# Fitting a helical minibinder to ribosomal protein bL17

A surface that mixes positive charges with exposed aromatic rings poses a double problem. A binder must cover the nonpolar patches while leaving nearby lysines and arginines either solvated or paired with polar groups. The site considered here, on large ribosomal subunit protein bL17 from Campylobacter jejuni subsp. doylei, is of this kind.

Target sequence: MRHKHGYRKLGRTSSHRAALLKNLTIALVNSGKIETTLPKAKELRAYVERLITRARLGDFNAHRAVFASLQNKNATNKLVTEIAPKFKDRNGGYTKIIKTRIRRGDAAEMAFIEFVA

Starting binder sequence: SEKEELLKELLEELAFLKAEKAQSKQETKNLYAYTHGLAMAAMNKARNRGDTALYNNLKRRHKKMMAEIKADGAAAQRRYAGKIRDVQEMIAAL

The two are predicted to dock like this:
Amino acid sequence: MRHKHGYRKLGRTSSHRAALLKNLTIALVNSGKIETTLPKAKELRAYVERLITRARLGDFNAHRAVFASLQNKNATNKLVTEIAPKFKDRNGGYTKIIKTRIRRGDAAEMAFIEFVA
Amino acid sequence: SEKEELLKELLEELAFLKAEKAQSKQETKNLYAYTHGLAMAAMNKARNRGDTALYNNLKRRHKKMMAEIKADGAAAQRRYAGKIRDVQEMIAAL
């Protein structure tokens, strides 16, 4: 019974995480820099850098793939046409994480994540 | 009770899966519309230049991309329908 008590909660947690990463990516694309917890910044880095690697190709499939992930026309256009082309000659290292502070209440380590250069 | 708690969790999971299925369907529609618009713009540009070879190539690729988006969306719908059915069966077994 105890293992059944937790049945399906992992699915909802995974879906919530995917939505959070999508929304954080849109915010990062729109502003160029965001603050979040260090673990989320590291997870976001992996997600965003995969998108940039695909986006820098600049073809139809790049637009399609990025839109499939972000569901946001403005953020897709900005990522594919303005941000990603800057990285066409490198593989990885498109973002940086800068530790900032310890958040009150829960003592979470905070960080900025931003696009390089 | 444990049975009442399990039923509550299963009903919450069912509602969640139905919402996810609906969101997946809408996201497929959005992607279809977005990709269609990009492809049509490129095809119109080729046609206006008189580039028949490029136009025909883009038309073929467009048809393939639309079919892929539909097929992927339909597969996702089937996966959600299966998960929903599984939860409904568990509820019925209580």

All structures and outcomes here are computed predictions, not measurements, and real binding may differ.

The 94-residue binder lays its first helix along the target. Its Glu9, Glu12, Glu13, Phe16 and Glu20 face the basic stretch from target His5 to Ser15. Farther along, its Asn30, Leu31, Tyr34 and Leu38 meet the region around target Phe60 and Phe67, supported by the second helix. Each variant is compared with the parent sequence, the best design so far, and its substitutions are kept only where stated.

## 1. Y34H

The Y34H variant scores far below the parent sequence. Binder Tyr34 hydrogen-bonds to target His63 and lies against His63, Phe67 and Lys73, whereas with histidine no reliable binding arrangement emerges. The smaller, more polar ring probably cannot match tyrosine's reach and packing surface.

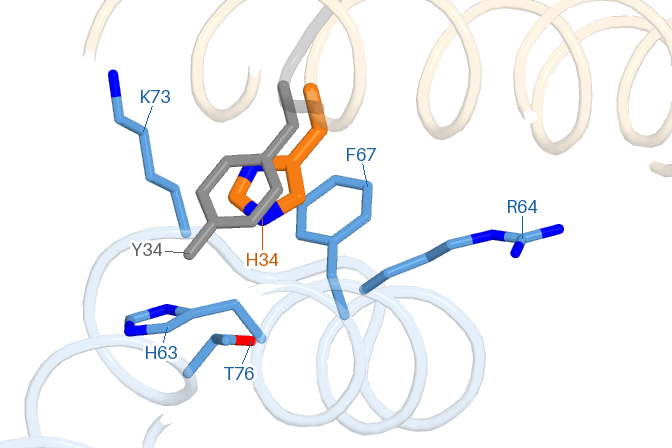
Y34H beside target His63, Phe67 and Lys73, with the old side chain gray, the new one orange and target residues blue. In every panel, a dashed line is a polar contact in that particular model; the text counts only contacts that most of the models share.

## 2. Y34S

Y34S is strongly disfavored by the calculation, and the binder's placement is again uncertain. Serine retains a hydroxyl but holds it close to the backbone, with no ring to cover target His63 and Phe67. A hydroxyl alone appears insufficient.

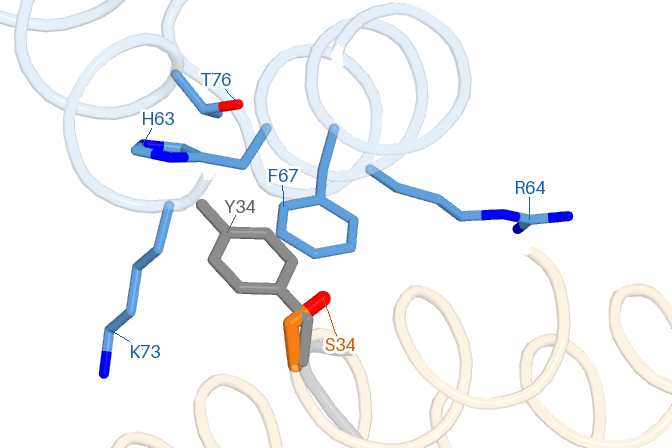
Y34S laid onto the parent's pose, near target His63, Phe67 and Lys73.

## 3. L6N and L94Q

Together, L6N and L94Q score above the parent sequence and are carried forward. Binder Leu6 grazes target Lys4, and its replacement only brushes target His5. Position 94, at the binder's end, makes no lasting contact in either form. Polar amides may suit these peripheral positions better than leucine, but the contacts do not explain the gain.

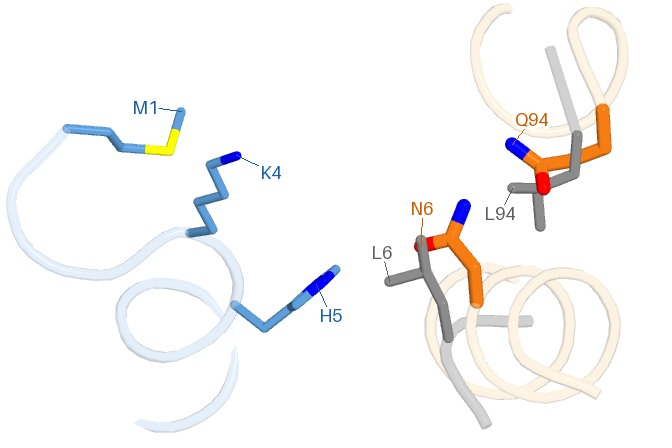
L6N and L94Q, with target Met1, Lys4 and His5.

## 4. N6Q and N30F

Combining N6Q with N30F puts the variant far below the parent sequence, with no dependable model of the complex. Binder Asn30 rests on target Phe67 and hydrogen-bonds to target Gln71, a bond that a phenyl ring cannot supply. Since binder Asn6 is marginal to the interface, N30F is the likelier cause, although it is not tested alone.

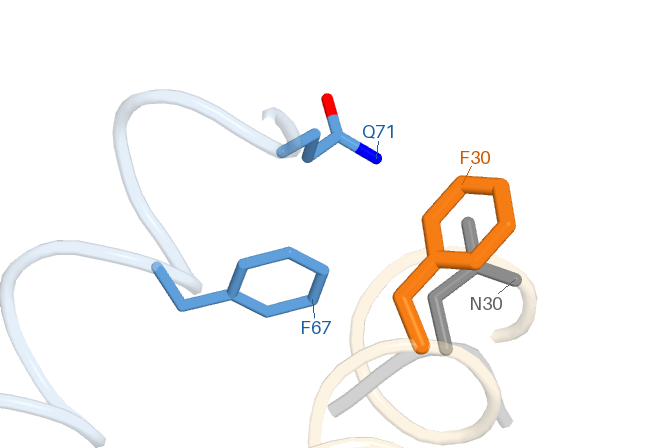
N30F beside target Phe67 and Gln71.

## 5. E68F

The calculation disfavors E68F. Glu68, on the binder's second helix, forms a salt bridge with target Arg64, while phenylalanine finds no steady partner. Binder Tyr34 also loses its hydrogen bond to target His63, and binder Leu31 and Met65 lose their packing against target Phe67 and Phe60, respectively. The charge pair may help seat this whole region.

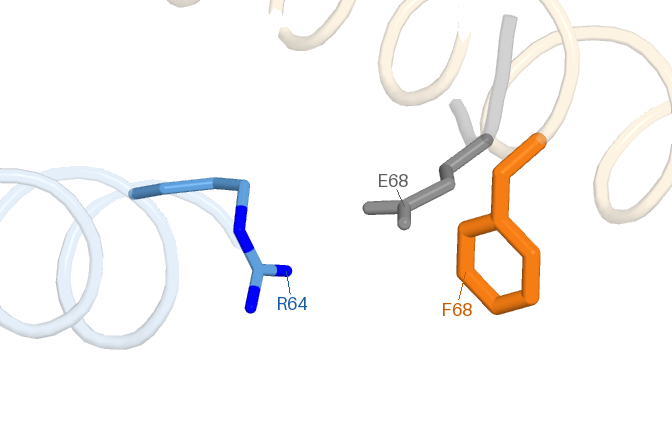
E68F with target Arg64.

## 6. E12D and L31A

The variant carrying E12D and L31A scores far below the parent sequence and cannot be placed reliably. Aspartate shortens the binder side chain that pairs with target Arg12, and alanine removes most of the hydrocarbon that meets target Arg64, Phe67 and Ala68. Either loss of reach could be responsible.

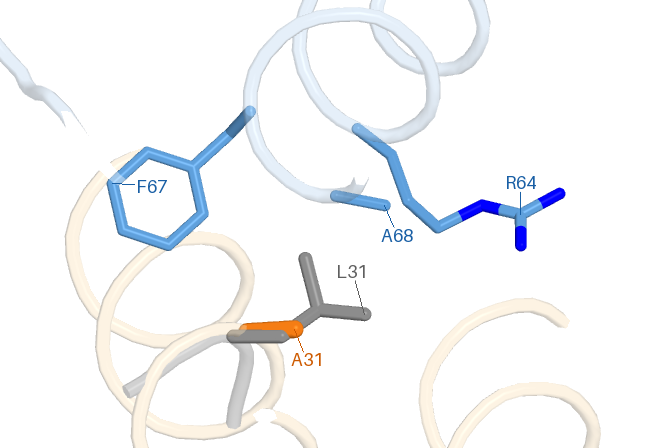
L31A facing target Arg64, Phe67 and Ala68.

## 7. G37E

G37E scores about level with the parent sequence and is not kept. Binder Gly37 has no persistent target contact, whereas glutamate forms a salt bridge with target Lys73. An exposed ion pair may return little more than it costs in hydration and side-chain freedom.

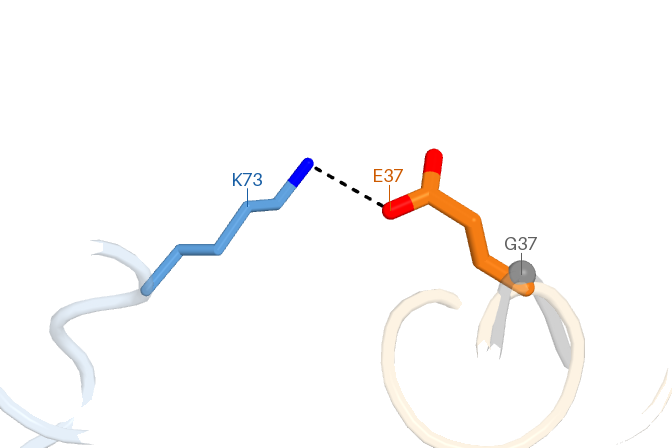
G37E with target Lys73.

## 8. Q23K and M90E

The pair Q23K and M90E is favored by the calculation and enters the parent sequence. Binder position 23 merely exchanges a glancing contact with target Lys22 for one with Ser15. On the second helix, Met90 hardly reaches target Arg8, but Glu90 forms salt bridges with target Lys4 and Arg8. Binder Glu9 also pairs with target Arg12, while binder Phe16 leaves target Gly11. Charge complementarity at position 90 is a plausible explanation, though neither substitution is isolated.

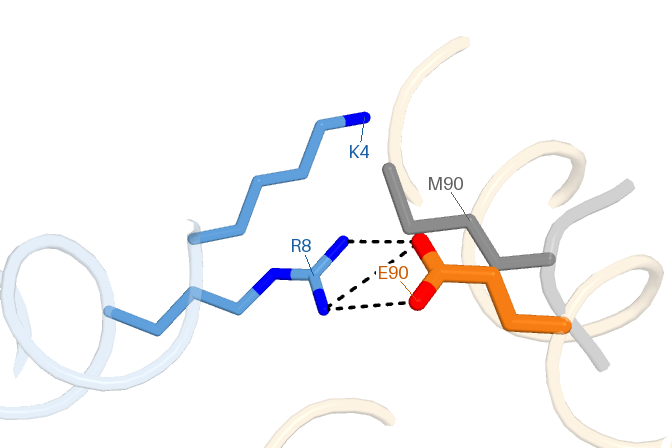
M90E beside target Lys4 and Arg8.

## 9. E13R and E20P

With E13R and E20P, the design scores below the parent sequence. Binder Glu13 lies against target Arg8 and pairs with Arg12; arginine instead touches target Tyr7. Proline removes binder Glu20's hydrogen bond to target Ser15. Nearby, binder Glu12 gains a salt bridge to target Arg8, but binder Glu9 and Phe16 lose contacts. Charge repulsion and helix distortion could both contribute.

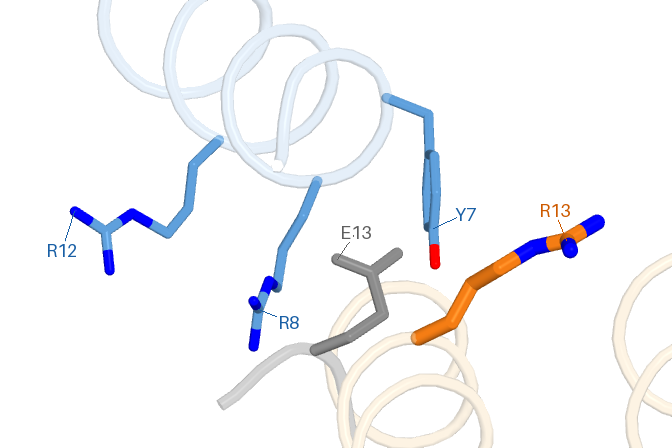
E13R among target Tyr7, Arg8 and Arg12.

## 10. E20P

E20P alone is also disfavored. The hydrogen bond to target Ser15 disappears, as does the salt bridge from binder Glu9 to target Arg12. Proline lacks a backbone amide hydrogen and may disturb the first helix. It suffices for a decline, which leaves the separate effect of E13R unknown.

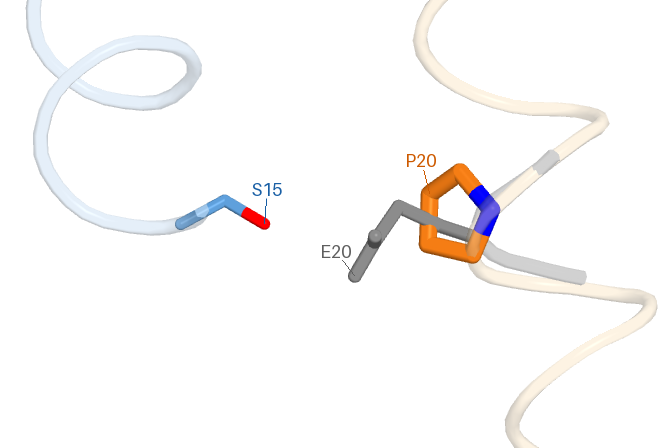
E20P with target Ser15.

## 11. L31F and A39M

L31F with A39M scores below the parent sequence. Binder position 31 keeps target Phe67 but trades Ala68 for Arg64, while position 39 touches target Phe60 before and after. Despite new contacts near the binder's N-terminus, its Glu27 loses a backbone hydrogen bond with target Gln71, and its Glu68 loses the salt bridge to target Arg64. The ring at 31 may fit poorly, but methionine's share is unresolved.

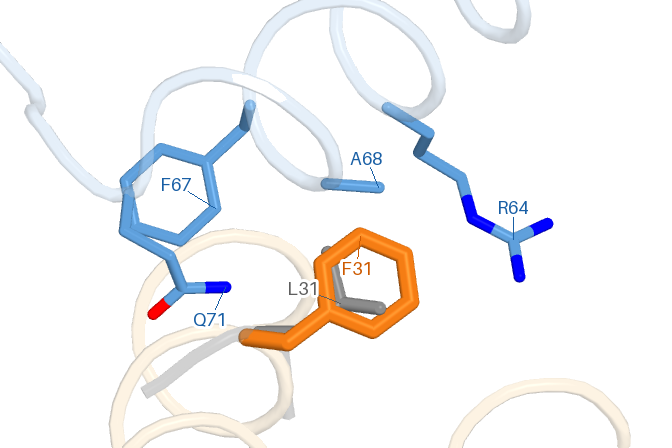
L31F among target Arg64, Phe67, Ala68 and Gln71.

## 12. T35F

The calculation strongly disfavors T35F. Both side chains contact target Phe60 from the first helix. Binder Asp72 gains a salt bridge to target Arg64, and binder Glu27 loses its own to target Lys22. These modest changes do not explain so large a decline, though crowding by the ring is possible.

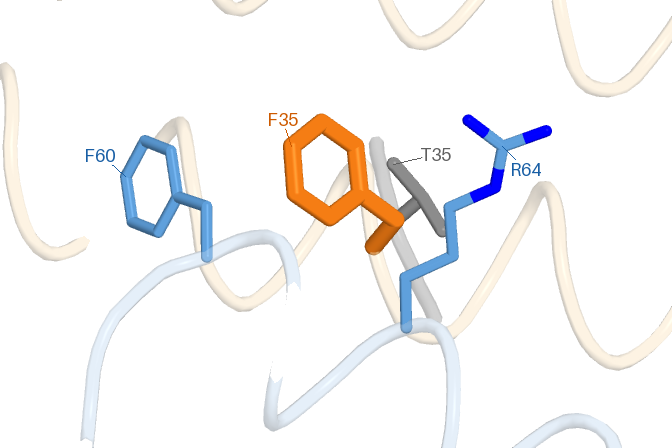
T35F beside target Phe60 and Arg64.

## 13. K29Q

K29Q leaves the design's standing essentially unchanged and is not retained. Neither side chain engages the target steadily, so this first-helix charge seems dispensable. A new contact between binder Glu90 and target Met1 brings no evident benefit.

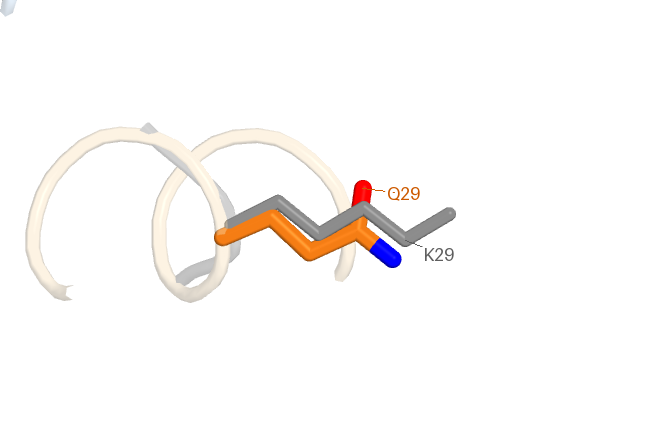
K29Q, with no target residue close enough to be drawn.

## 14. E27S and Y34E

E27S and Y34E together score far below the parent sequence, leaving the binding geometry unresolved. In the parent, binder Glu27 engages target Lys22 and Gln71, and binder Tyr34 hydrogen-bonds to target His63 and Asn77 alongside its ring packing. The earlier replacements of tyrosine suggest that its loss could suffice, although E27S may contribute.

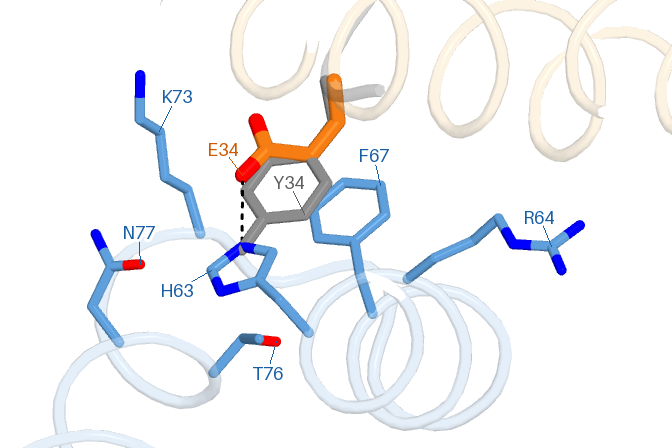
Y34E near target His63, Phe67, Lys73 and Asn77.

## 15. A39F

A39F scores above the parent sequence and is kept. Binder Ala39 already touches target Phe60, and phenylalanine offers that ring a broader nonpolar partner. Binder Arg61 now rests against it too. As with T35F, binder Asp72 gains target Arg64 and binder Glu27 loses target Lys22, so the opposite outcomes probably reflect where the ring sits, one helical turn apart.

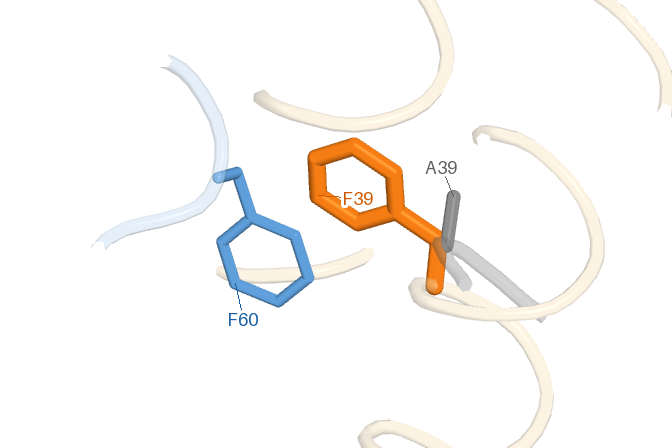
A39F with target Phe60.

## 16. L31D and A42W

The combination of L31D and A42W is disfavored. Binder Asp31 hydrogen-bonds to target Gln71 but gives up leucine's packing against Arg64, Phe67 and Ala68. Binder Trp42 covers target Asp59 and Phe60, where alanine only skimmed Phe60. Polar contacts rearrange, and binder Tyr34 loses its bond to target His63 and its contact with Thr76. A carboxylate on a nonpolar patch is a likely liability, though tryptophan may also interfere.

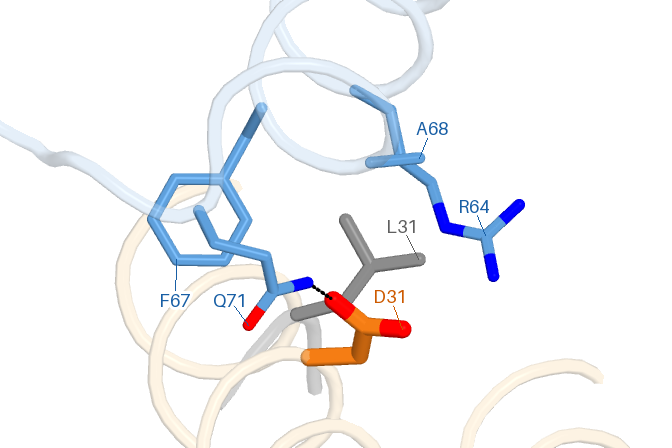
L31D facing target Arg64, Phe67, Ala68 and Gln71.

## 17. L31M and I69W

The L31M and I69W variant scores far below the parent sequence. Binder Met31 retains target Phe67 and Ala68 but loses Arg64, which binder position 69 contacts as either isoleucine or tryptophan. Binder Tyr34 loses target Thr76 and Asn77, and binder Glu27 loses its backbone hydrogen bond with target Gln71. Altered bulk around target Arg64 may displace the first helix, but the effect cannot be assigned to either substitution.

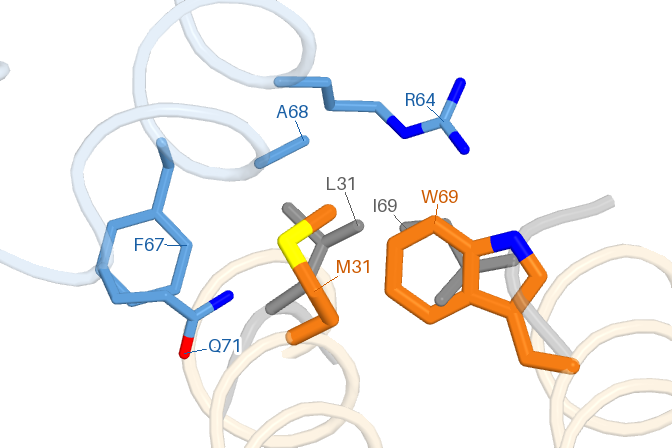
L31M and I69W with target Arg64, Phe67, Ala68 and Gln71.

## The resulting design and the target's preferences

The best design carries L6N, Q23K, A39F, M90E and L94Q. It scores far above the starting sequence, and its interface is predicted with confidence.

Final binder sequence: SEKEENLKELLEELAFLKAEKAKSKQETKNLYAYTHGLFMAAMNKARNRGDTALYNNLKRRHKKMMAEIKADGAAAQRRYAGKIRDVQEEIAAQ

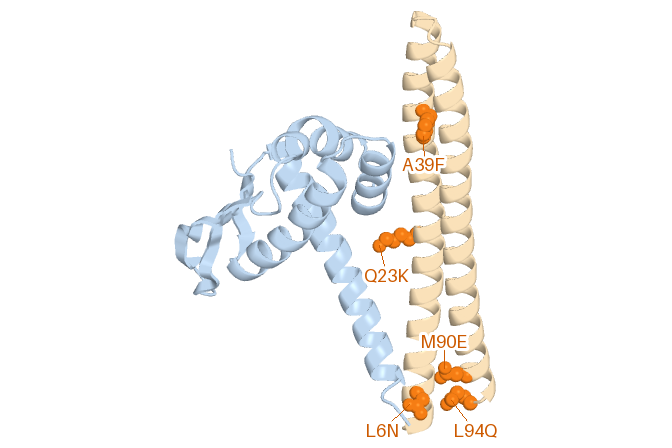
The final complex, with the target pale blue, the binder pale orange and side chains that differ from the start as orange spheres.

The predictions favor a closely fitted center built on binder Tyr34, whose ring covers target His63 and Phe67 and which hydrogen-bonds to His63 and Asn77. Beside it, they favor keeping a small amide at binder position 30 and leucine at 31, although that evidence comes only from paired substitutions. Target Phe60 is best served by an aromatic ring at binder position 39, alongside binder Leu38, Leu58, Arg61 and Met65.

Around this center, the favored design meets positive charge with carboxylates: binder Glu68 and Asp72 at target Arg64, binder Glu13 at target Arg12, and binder Glu90 at target Lys4 and Arg8. An added salt bridge need not help, as binder position 37 shows. For predicted binding, the clearest changes to avoid in the binder are replacing Tyr34, putting phenylalanine at 35 or 68, and introducing proline at 20.